# Mutations in a minibinder against a Mycobacteriales alpha/beta hydrolase

The starting design is a 73-residue minibinder that rests against its target, an alpha/beta hydrolase family protein from Mycobacteriales, mainly through its first helix and the following loop. All structures and binding effects here are computed, and none is measured by experiment.

Target sequence: MTVETLTESTGRDIVTSRVVEVDGIPMSALCAEARRPRAVVLAVHGGATTARYFDCPNHPSLSLMRTAAALGYTVLALDRPGYGASAEHAAVFDDPARRVAACYGLADALLDSRPRGAGVFLAAHSAGCDLGLRMAADRRGGELVGLELAGTGLRKQPEALARIEQVMRTGKSALVSEMLWYPAHLHPPELVGGRTIGSPAPRYESAVVREWPDDLRALAPAVRIPVRMSHAEHEKFWRTDPSARDEIEALFDGAPRFLHHTQLDSGHNLSVGHAAAAYHLGLLSFVEQCALGAAQKAGQ

Starting binder sequence: DDDDKEKLVDMYDKYQDVFKQAFKENPKGDFNEKQQKKADKLLDDYKKAVAEYKKKYGDDDDDFDFPAFLPFQ

This is the structural model for those sequences.
Amino acid sequence: MTVETLTESTGRDIVTSRVVEVDGIPMSALCAEARRPRAVVLAVHGGATTARYFDCPNHPSLSLMRTAAALGYTVLALDRPGYGASAEHAAVFDDPARRVAACYGLADALLDSRPRGAGVFLAAHSAGCDLGLRMAADRRGGELVGLELAGTGLRKQPEALARIEQVMRTGKSALVSEMLWYPAHLHPPELVGGRTIGSPAPRYESAVVREWPDDLRALAPAVRIPVRMSHAEHEKFWRTDPSARDEIEALFDGAPRFLHHTQLDSGHNLSVGHAAAAYHLGLLSFVEQCALGAAQKAGQ
Amino acid sequence: DDDDKEKLVDMYDKYQDVFKQAFKENPKGDFNEKQQKKADKLLDDYKKAVAEYKKKYGDDDDDFDFPAFLPFQ
Repeated sequence: MTVETLTESTGRDIVTSRVVEVDGIPMSALCAEARRPRAVVLAVHGGATTARYFDCPNHPSLSLMRTAAALGYTVLALDRPGYGASAEHAAVFDDPARRVAACYGLADALLDSRPRGAGVFLAAHSAGCDLGLRMAADRRGGELVGLELAGTGLRKQPEALARIEQVMRTGKSALVSEMLWYPAHLHPPELVGGRTIGSPAPRYESAVVREWPDDLRALAPAVRIPVRMSHAEHEKFWRTDPSARDEIEALFDGAPRFLHHTQLDSGHNLSVGHAAAAYHLGLLSFVEQCALGAAQKAGQ
Repeated sequence: DDDDKEKLVDMYDKYQDVFKQAFKENPKGDFNEKQQKKADKLLDDYKKAVAEYKKKYGDDDDDFDFPAFLPFQ
């Protein structure tokens, strides 16, 4: 019987945590730095998760942060305002303008004088798309080289509407949560239902979720950077048919480019399913295309 | 009932306290197994309490929304 020798790694983890003060409020992020980055990816998580969504515990092969850093991108995965270190200050962030300002301030502090390559790309998931969209529509939104909106939409599928009504009537939130983790076998079983990576959400998240379709319609026309919207093949919450896609694309009439992406073999939680690496490589392909466009504009 | 709403607020606050303490101990937000089990139980108890509240007051048009009530995207 051969005894397996356990070798402890003493190497530095490329993913580090940071806490910095932004206008007197401590804010947290996970950082993976490339020495000469091609670009910076700023990643914002969905509802009731944290920056760990982009560096899933015990699953490095699913990590956007580790995949992107290995390919020469710096990644800053933010804990959104009212999450992580700023959780005790959540009431300040009832105002969405304060959330936008705080996240630009956090990115500024984390990057400081560090190289940015072609610039900053913003990637947002699900309820985090509210923050991502608001940042892109902001006066500073033109500083971003591109935007990814993942796991979101405009119109809900009929079954999702029916289950939302049942949840509002009964309080049985599992009826909707099951749709967001469908199909369960495409995810590590310990993650299904938001286990392991879940976090309390600030009170403002209820309004974000409720108001999103109206906010998407109101803010999308102000976006002036390239946009990609991604959904899972097995997305059961949002409509993803051609008519629904066309309606959303029409809202982004100021964006120089709008792309749709369907990720095969995935459910709603694209970055923590078994297909996450495939999704992340496709995302980074779009980041690289945006970096090329930004470099061409700078040479003009 | 205001008393019932206050109980729900208190239950969610206890759930949040587990995360505040765990984050102070580990800024990456990695819970140990004991902390994760405690957080999961508090969240489950809260969700059950919200369901019981809705069962009792379901036709009330009050917009009092609890964050964990609409948990995820």

On the binder's first helix, Tyr12, Tyr15, Gln16 and Phe19 gather around target Pro200. In the next loop, binder Lys28 and Asp30 form salt bridges with target Asp13 and Arg52, respectively. The second helix touches target Thr170 and Thr196, and the tail reaches target Ala48 and Ser126. All mutations are in the binder, and each mutant is compared with the working design, the best one so far.

1. Summary for leucine in place of Phe19: a large predicted setback. The first-helix phenylalanine lies against target Gly198, Ser199 and Pro200, whereas the mutant cannot be placed reliably. A branched side chain may suit this loop less well than a flat ring.

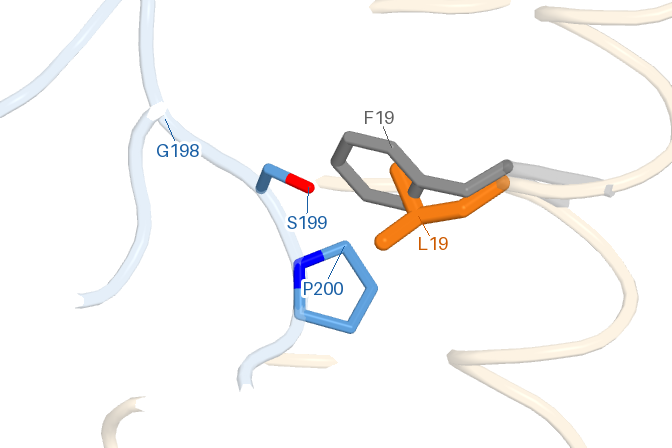
Leucine (orange) in place of Phe19 (gray), overlaid on the earlier pose beside target Gly198, Ser199 and Pro200 (blue). In every panel, a dashed line is a polar contact in that particular model; the discussion ignores those that don't recur across predictions.

2. If we introduce lysine in place of Asp1, alanine in place of Lys20, arginine in place of Phe69 and methionine in place of Phe72, we see looser predicted binding. Beforehand, Lys20 touches target Glu88, Phe72 touches target Ala48, Phe69 grazes the target and Asp1 has no lasting partner. The mutant has no dependable pose, and no single mutation can be blamed.

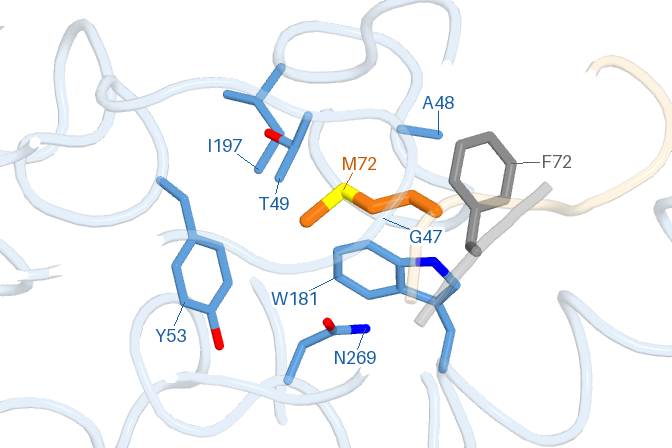
Methionine in place of Phe72, with target residues including Ala48, Trp181 and Ile197.

3. Consider leucine in place of Phe23, which greatly worsens predicted binding. The first-helix ring covers target Ser28, Gly84 and Ala85, and with leucine the binder's placement becomes uncertain. These small residues probably favor a broad aromatic face.

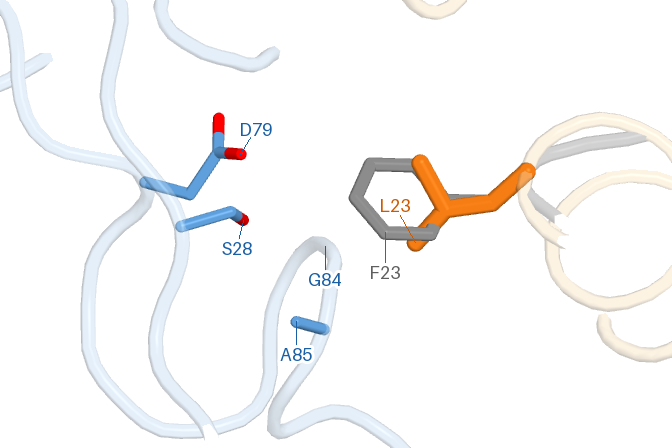
Leucine in place of Phe23, overlaid on the earlier pose near target Ser28, Gly84 and Ala85.

4. Summary for lysine in place of Asp30 and alanine in place of Pro71: a large predicted setback. Asp30 pairs with target Arg52, while Pro71 in the tail only brushes target Ser173. No clear pose emerges for the mutant. Repulsion between the new lysine and that arginine is plausible, but is not tested separately.

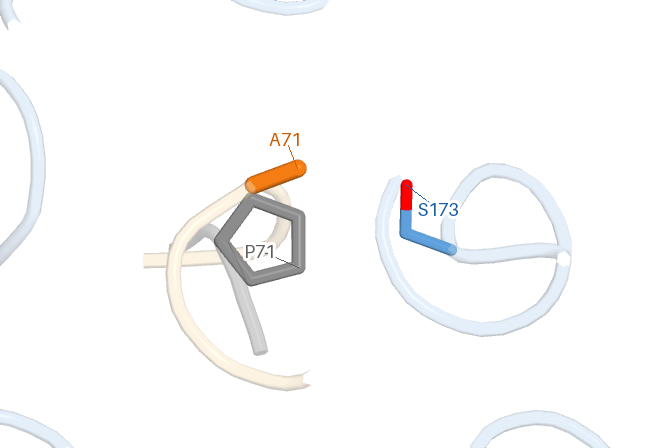
Alanine in place of Pro71, beside target Ser173.

5. If we introduce histidine in place of Phe19, we see much tighter predicted binding. His19 retains only target Pro200 among the old ring's partners. Elsewhere, binder Asp40 gains a salt bridge to target Arg195, and binder Gly29 loses its backbone hydrogen bond to target Arg52. Given the leucine result, a flat ring appears useful here, though the contacts do not explain so large a gain. This mutant becomes the working design.

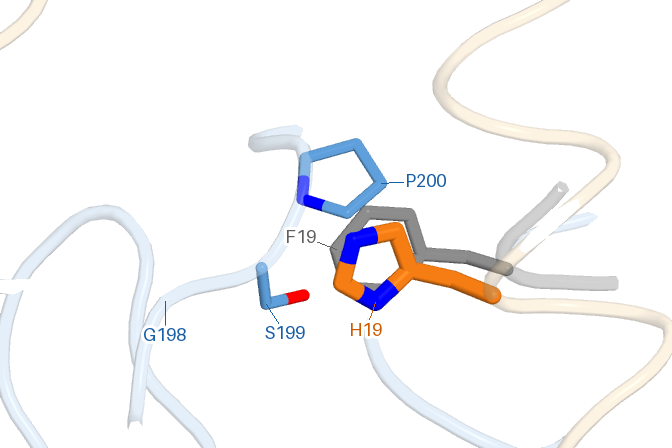
Histidine in place of Phe19, beside target Gly198, Ser199 and Pro200.

6. Consider glutamate in place of Ala51, arginine in place of Lys54, isoleucine in place of Leu70 and methionine in place of Phe72, which together leave predicted binding about the same. On the second helix, Glu51 settles against target Gly171 and Lys172, and Arg54 preserves lysine's hydrogen bond to the target Met168 backbone. Ile70 leaves target Ser206, and Met72 trades the target helix around Val176 for target Ala48. Gains and losses may cancel, and the mutations are not kept.

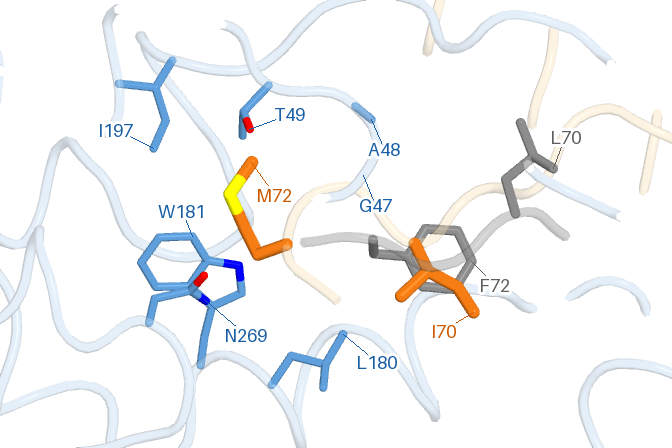
Methionine in place of Phe72 and isoleucine in place of Leu70, with target Ala48, Leu180 and Trp181.

7. Summary for glutamate in place of both Lys47 and Pro67: a neutral change in predicted binding. Lys47 on the second helix only grazes target Ser173, whereas Glu47 forms a salt bridge with target Arg195. Binder Asp40 loses its own bridge to that arginine, suggesting a mere exchange of partners. Position 67, previously without steady contact, just reaches target Ser206. The working design stands.

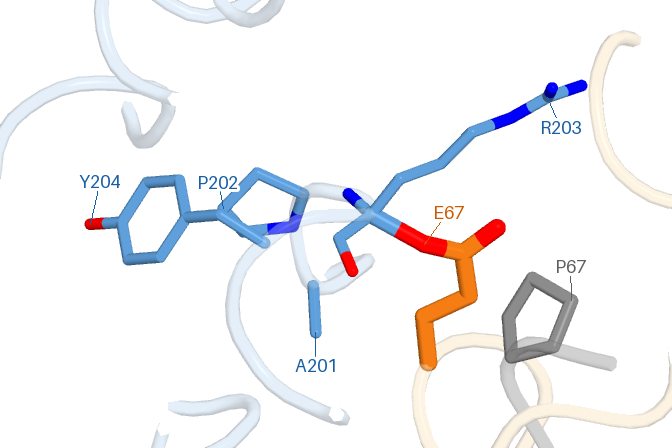
Glutamate in place of Pro67, with target Ala201, Pro202, Arg203 and Tyr204.

8. If we introduce leucine in place of Tyr15 and phenylalanine in place of Ala51, we see looser modelled binding. Leu15 still meets target Pro200, and Phe51 turns a glancing contact into packing against target Val167, Thr170 and Gly171. However, the binder shifts and loses its salt bridges to target Arg52 and Arg195. The added bulk may improve local packing at the expense of overall fit.

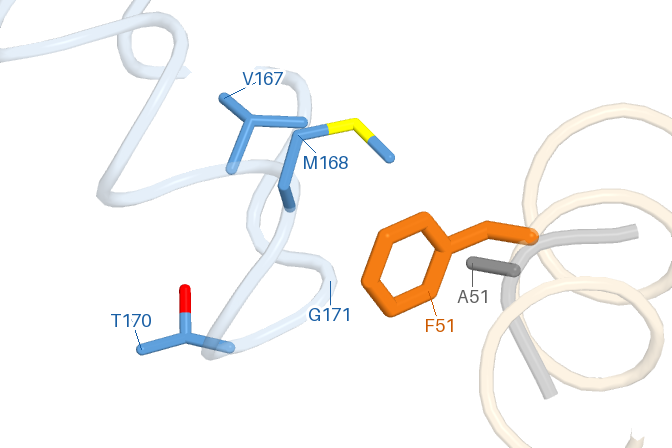
Phenylalanine in place of Ala51 near target Val167, Thr170 and Gly171, with the old binder overlaid on the new pose.

9. Consider leucine in place of Tyr12 and threonine in place of Asp30, which together sharply weaken predicted binding. Tyr12 rests on target Pro200 and hydrogen-bonds to the target Ala201 backbone, while Asp30 pairs with target Arg52. The mutant lacks both the tyrosine hydroxyl and the negative charge and finds no reliable pose. Either loss could contribute.

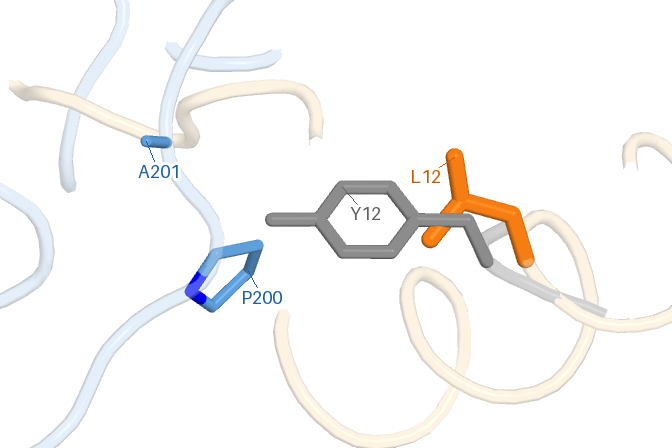
Leucine in place of Tyr12, overlaid on the earlier pose beside target Pro200 and Ala201.

10. Summary for glutamate in place of Lys47 alone: a neutral predicted change. A faint contact with target Ser173 becomes a hydrogen bond, and a salt bridge forms to target Arg195. Binder Asp40 keeps its bridge this time, so partner exchange cannot fully explain mutant 7. The new bonds may only repay the cost of removing water from charged groups. The mutation is not kept.

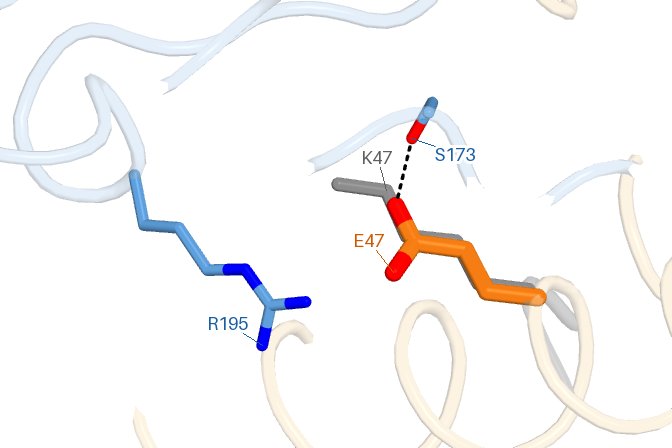
Glutamate in place of Lys47, with target Ser173 and Arg195.

11. If we introduce asparagine in place of Asp40, alanine in place of Leu42, isoleucine in place of Lys54 and glycine in place of Pro71, we see tighter predicted binding. Asn40 stays against target Arg195 without the salt bridge, and position 42 remains free of steady contact. Ile54 gives up the hydrogen bond to target Met168 and lies against target Arg169 and Thr170, while position 71 still only skims the surface. Binder His19 and Gly29 gain hydrogen bonds to target Gly198 and Arg52, respectively, as binder Asp30 loses its salt bridge. The benefit may be indirect and cannot be assigned to one mutation. All four enter the working design.

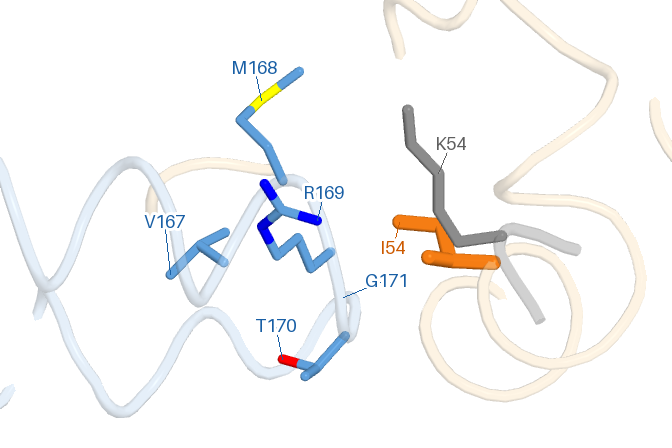
Isoleucine in place of Lys54, beside target Val167 through Gly171.

12. Consider asparagine in place of Tyr12 and arginine in place of Ile54, which together leave modelled binding roughly unchanged. Asn12 lets go of target Pro200 and Ala201, while Arg54 keeps isoleucine's partners and restores the hydrogen bond to target Met168. One mutation may offset the other, or neither may matter much. Neither is carried forward.

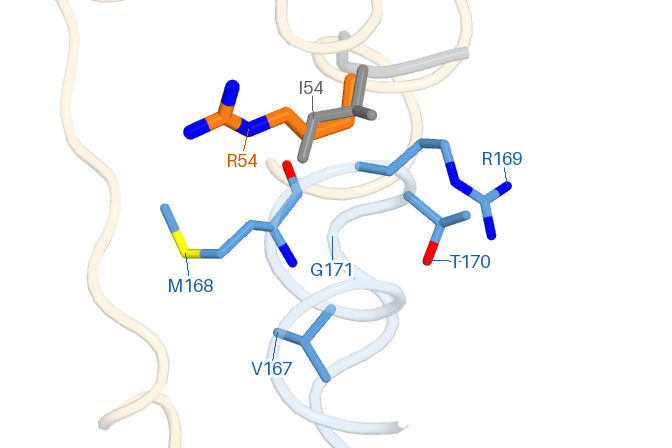
Arginine in place of Ile54, beside target Val167 through Gly171.

13. Summary for glycine in place of Asp59 and tyrosine in place of Asp61: a predicted improvement. Neither loop aspartate has a steady partner. Gly59 now forms a backbone-to-backbone hydrogen bond with target Met168, and Tyr61 lies against target Met168 and Arg210 while its backbone bonds to target Ser206. Glycine's flexibility may let the loop approach, with the ring covering the long methionine and arginine side chains. Both mutations join the working design.

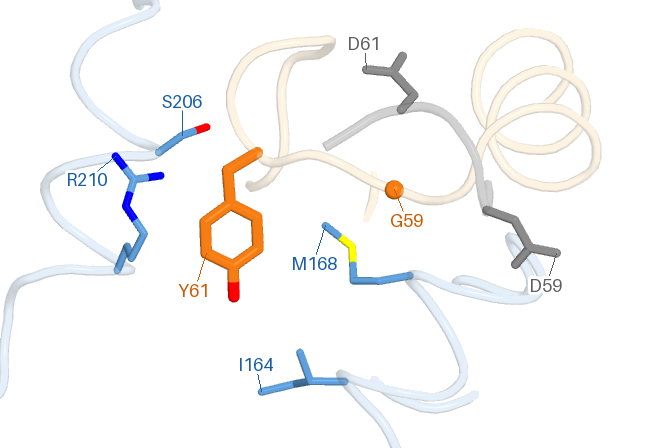
Tyrosine in place of Asp61 and glycine in place of Asp59 near target Met168, Ser206 and Arg210, with the old binder overlaid on the new pose.

14. If we introduce tyrosine in place of Gln36, we see much looser predicted binding. The second-helix glutamine rests on target Thr196, and the mutant has no trustworthy placement. A rigid ring may not fit where the slimmer, flexible side chain does.

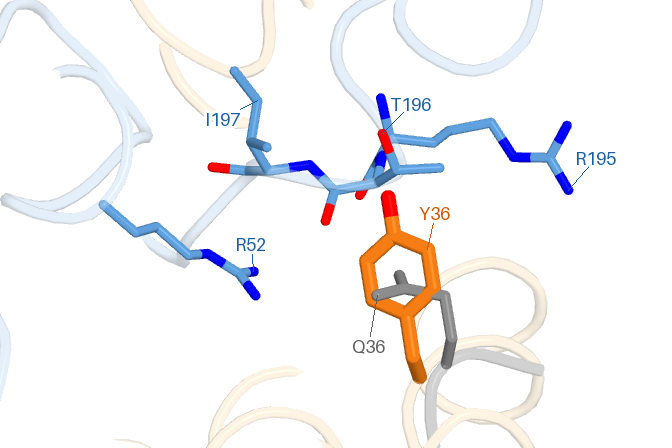
Tyrosine in place of Gln36, overlaid on the earlier pose near target Arg52, Arg195 and Thr196.

15. Consider proline in place of Asp44 and phenylalanine in place of Lys47, which together greatly worsen predicted binding. Phe47 meets target Ser173 more fully than lysine does, but Pro44 forfeits a salt bridge to target Arg195. The binder shifts, and its Tyr12 leaves target Pro200. Proline lacks a backbone amide hydrogen and may distort the second helix.

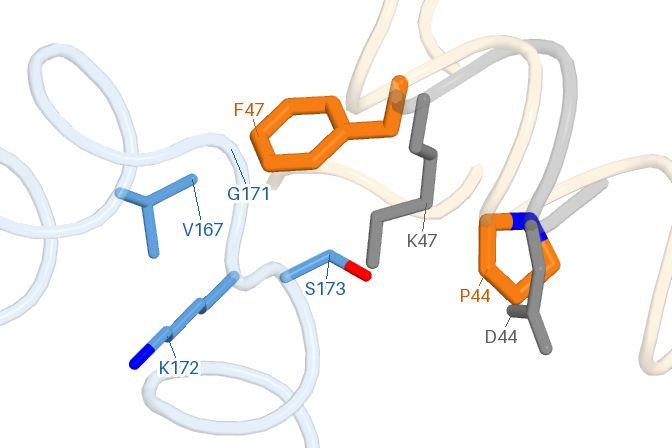
Phenylalanine in place of Lys47 and proline in place of Asp44, with target Lys172 and Ser173 and the old binder overlaid on the new pose.

16. Summary for phenylalanine in place of Leu70 and serine in place of Phe72: a neutral predicted change. Phe70 keeps target Val176 and reaches target Val167, but drops target Ser173 and Ser177. Ser72 exchanges packing against target Leu180 and Phe237 for hydrogen bonds to target Ala48 and Trp181. Polar contacts may compensate for nonpolar ones, and the working design stands.

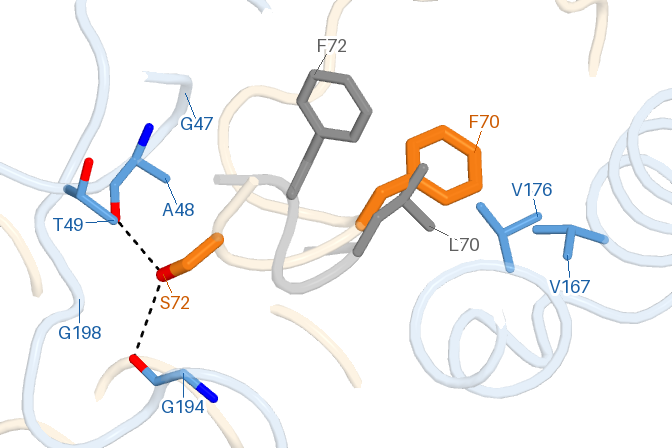
Serine in place of Phe72 and phenylalanine in place of Leu70, with target Ala48, Val167, Val176 and Gly194.

The best design overall is mutant 13, predicted to bind far better than the start and modelled with a confident interface. It carries His19, Asn40, Ala42, Ile54, Gly59, Tyr61 and Gly71.

Final binder sequence: DDDDKEKLVDMYDKYQDVHKQAFKENPKGDFNEKQQKKANKALDDYKKAVAEYIKKYGGDYDDFDFPAFLGFQ

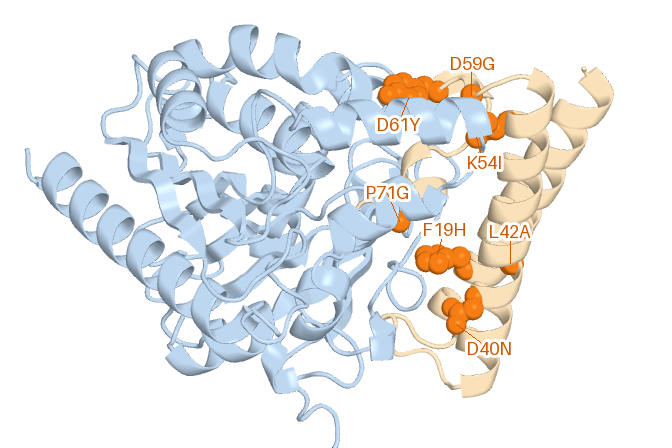
The final complex, with the target pale blue, the binder pale orange and side chains that differ from the start as orange spheres.

The predictions favor a binder whose first helix surrounds target Pro200 with Tyr12, Tyr15, Gln16 and a ring at position 19, where histidine does best of those tried. They also favor phenylalanine over leucine at binder position 23, and glutamine over tyrosine at 36. Binder Lys28 and Asp44 supply complementary charges for target Asp13 and Arg195. The paired loop residues Gly59 and Tyr61 extend the interface over target Met168 and Arg210.

Binder positions 47, 54, 70 and 72 appear more tolerant, although mostly in combined mutations, and an extra salt bridge to target Arg195 brings no predicted gain. The predictions argue against leucine in place of the first-helix rings, most clearly at 19 and 23. More tentatively, they disfavor lysine or threonine at 30, proline within the second helix and a bulky ring at 51.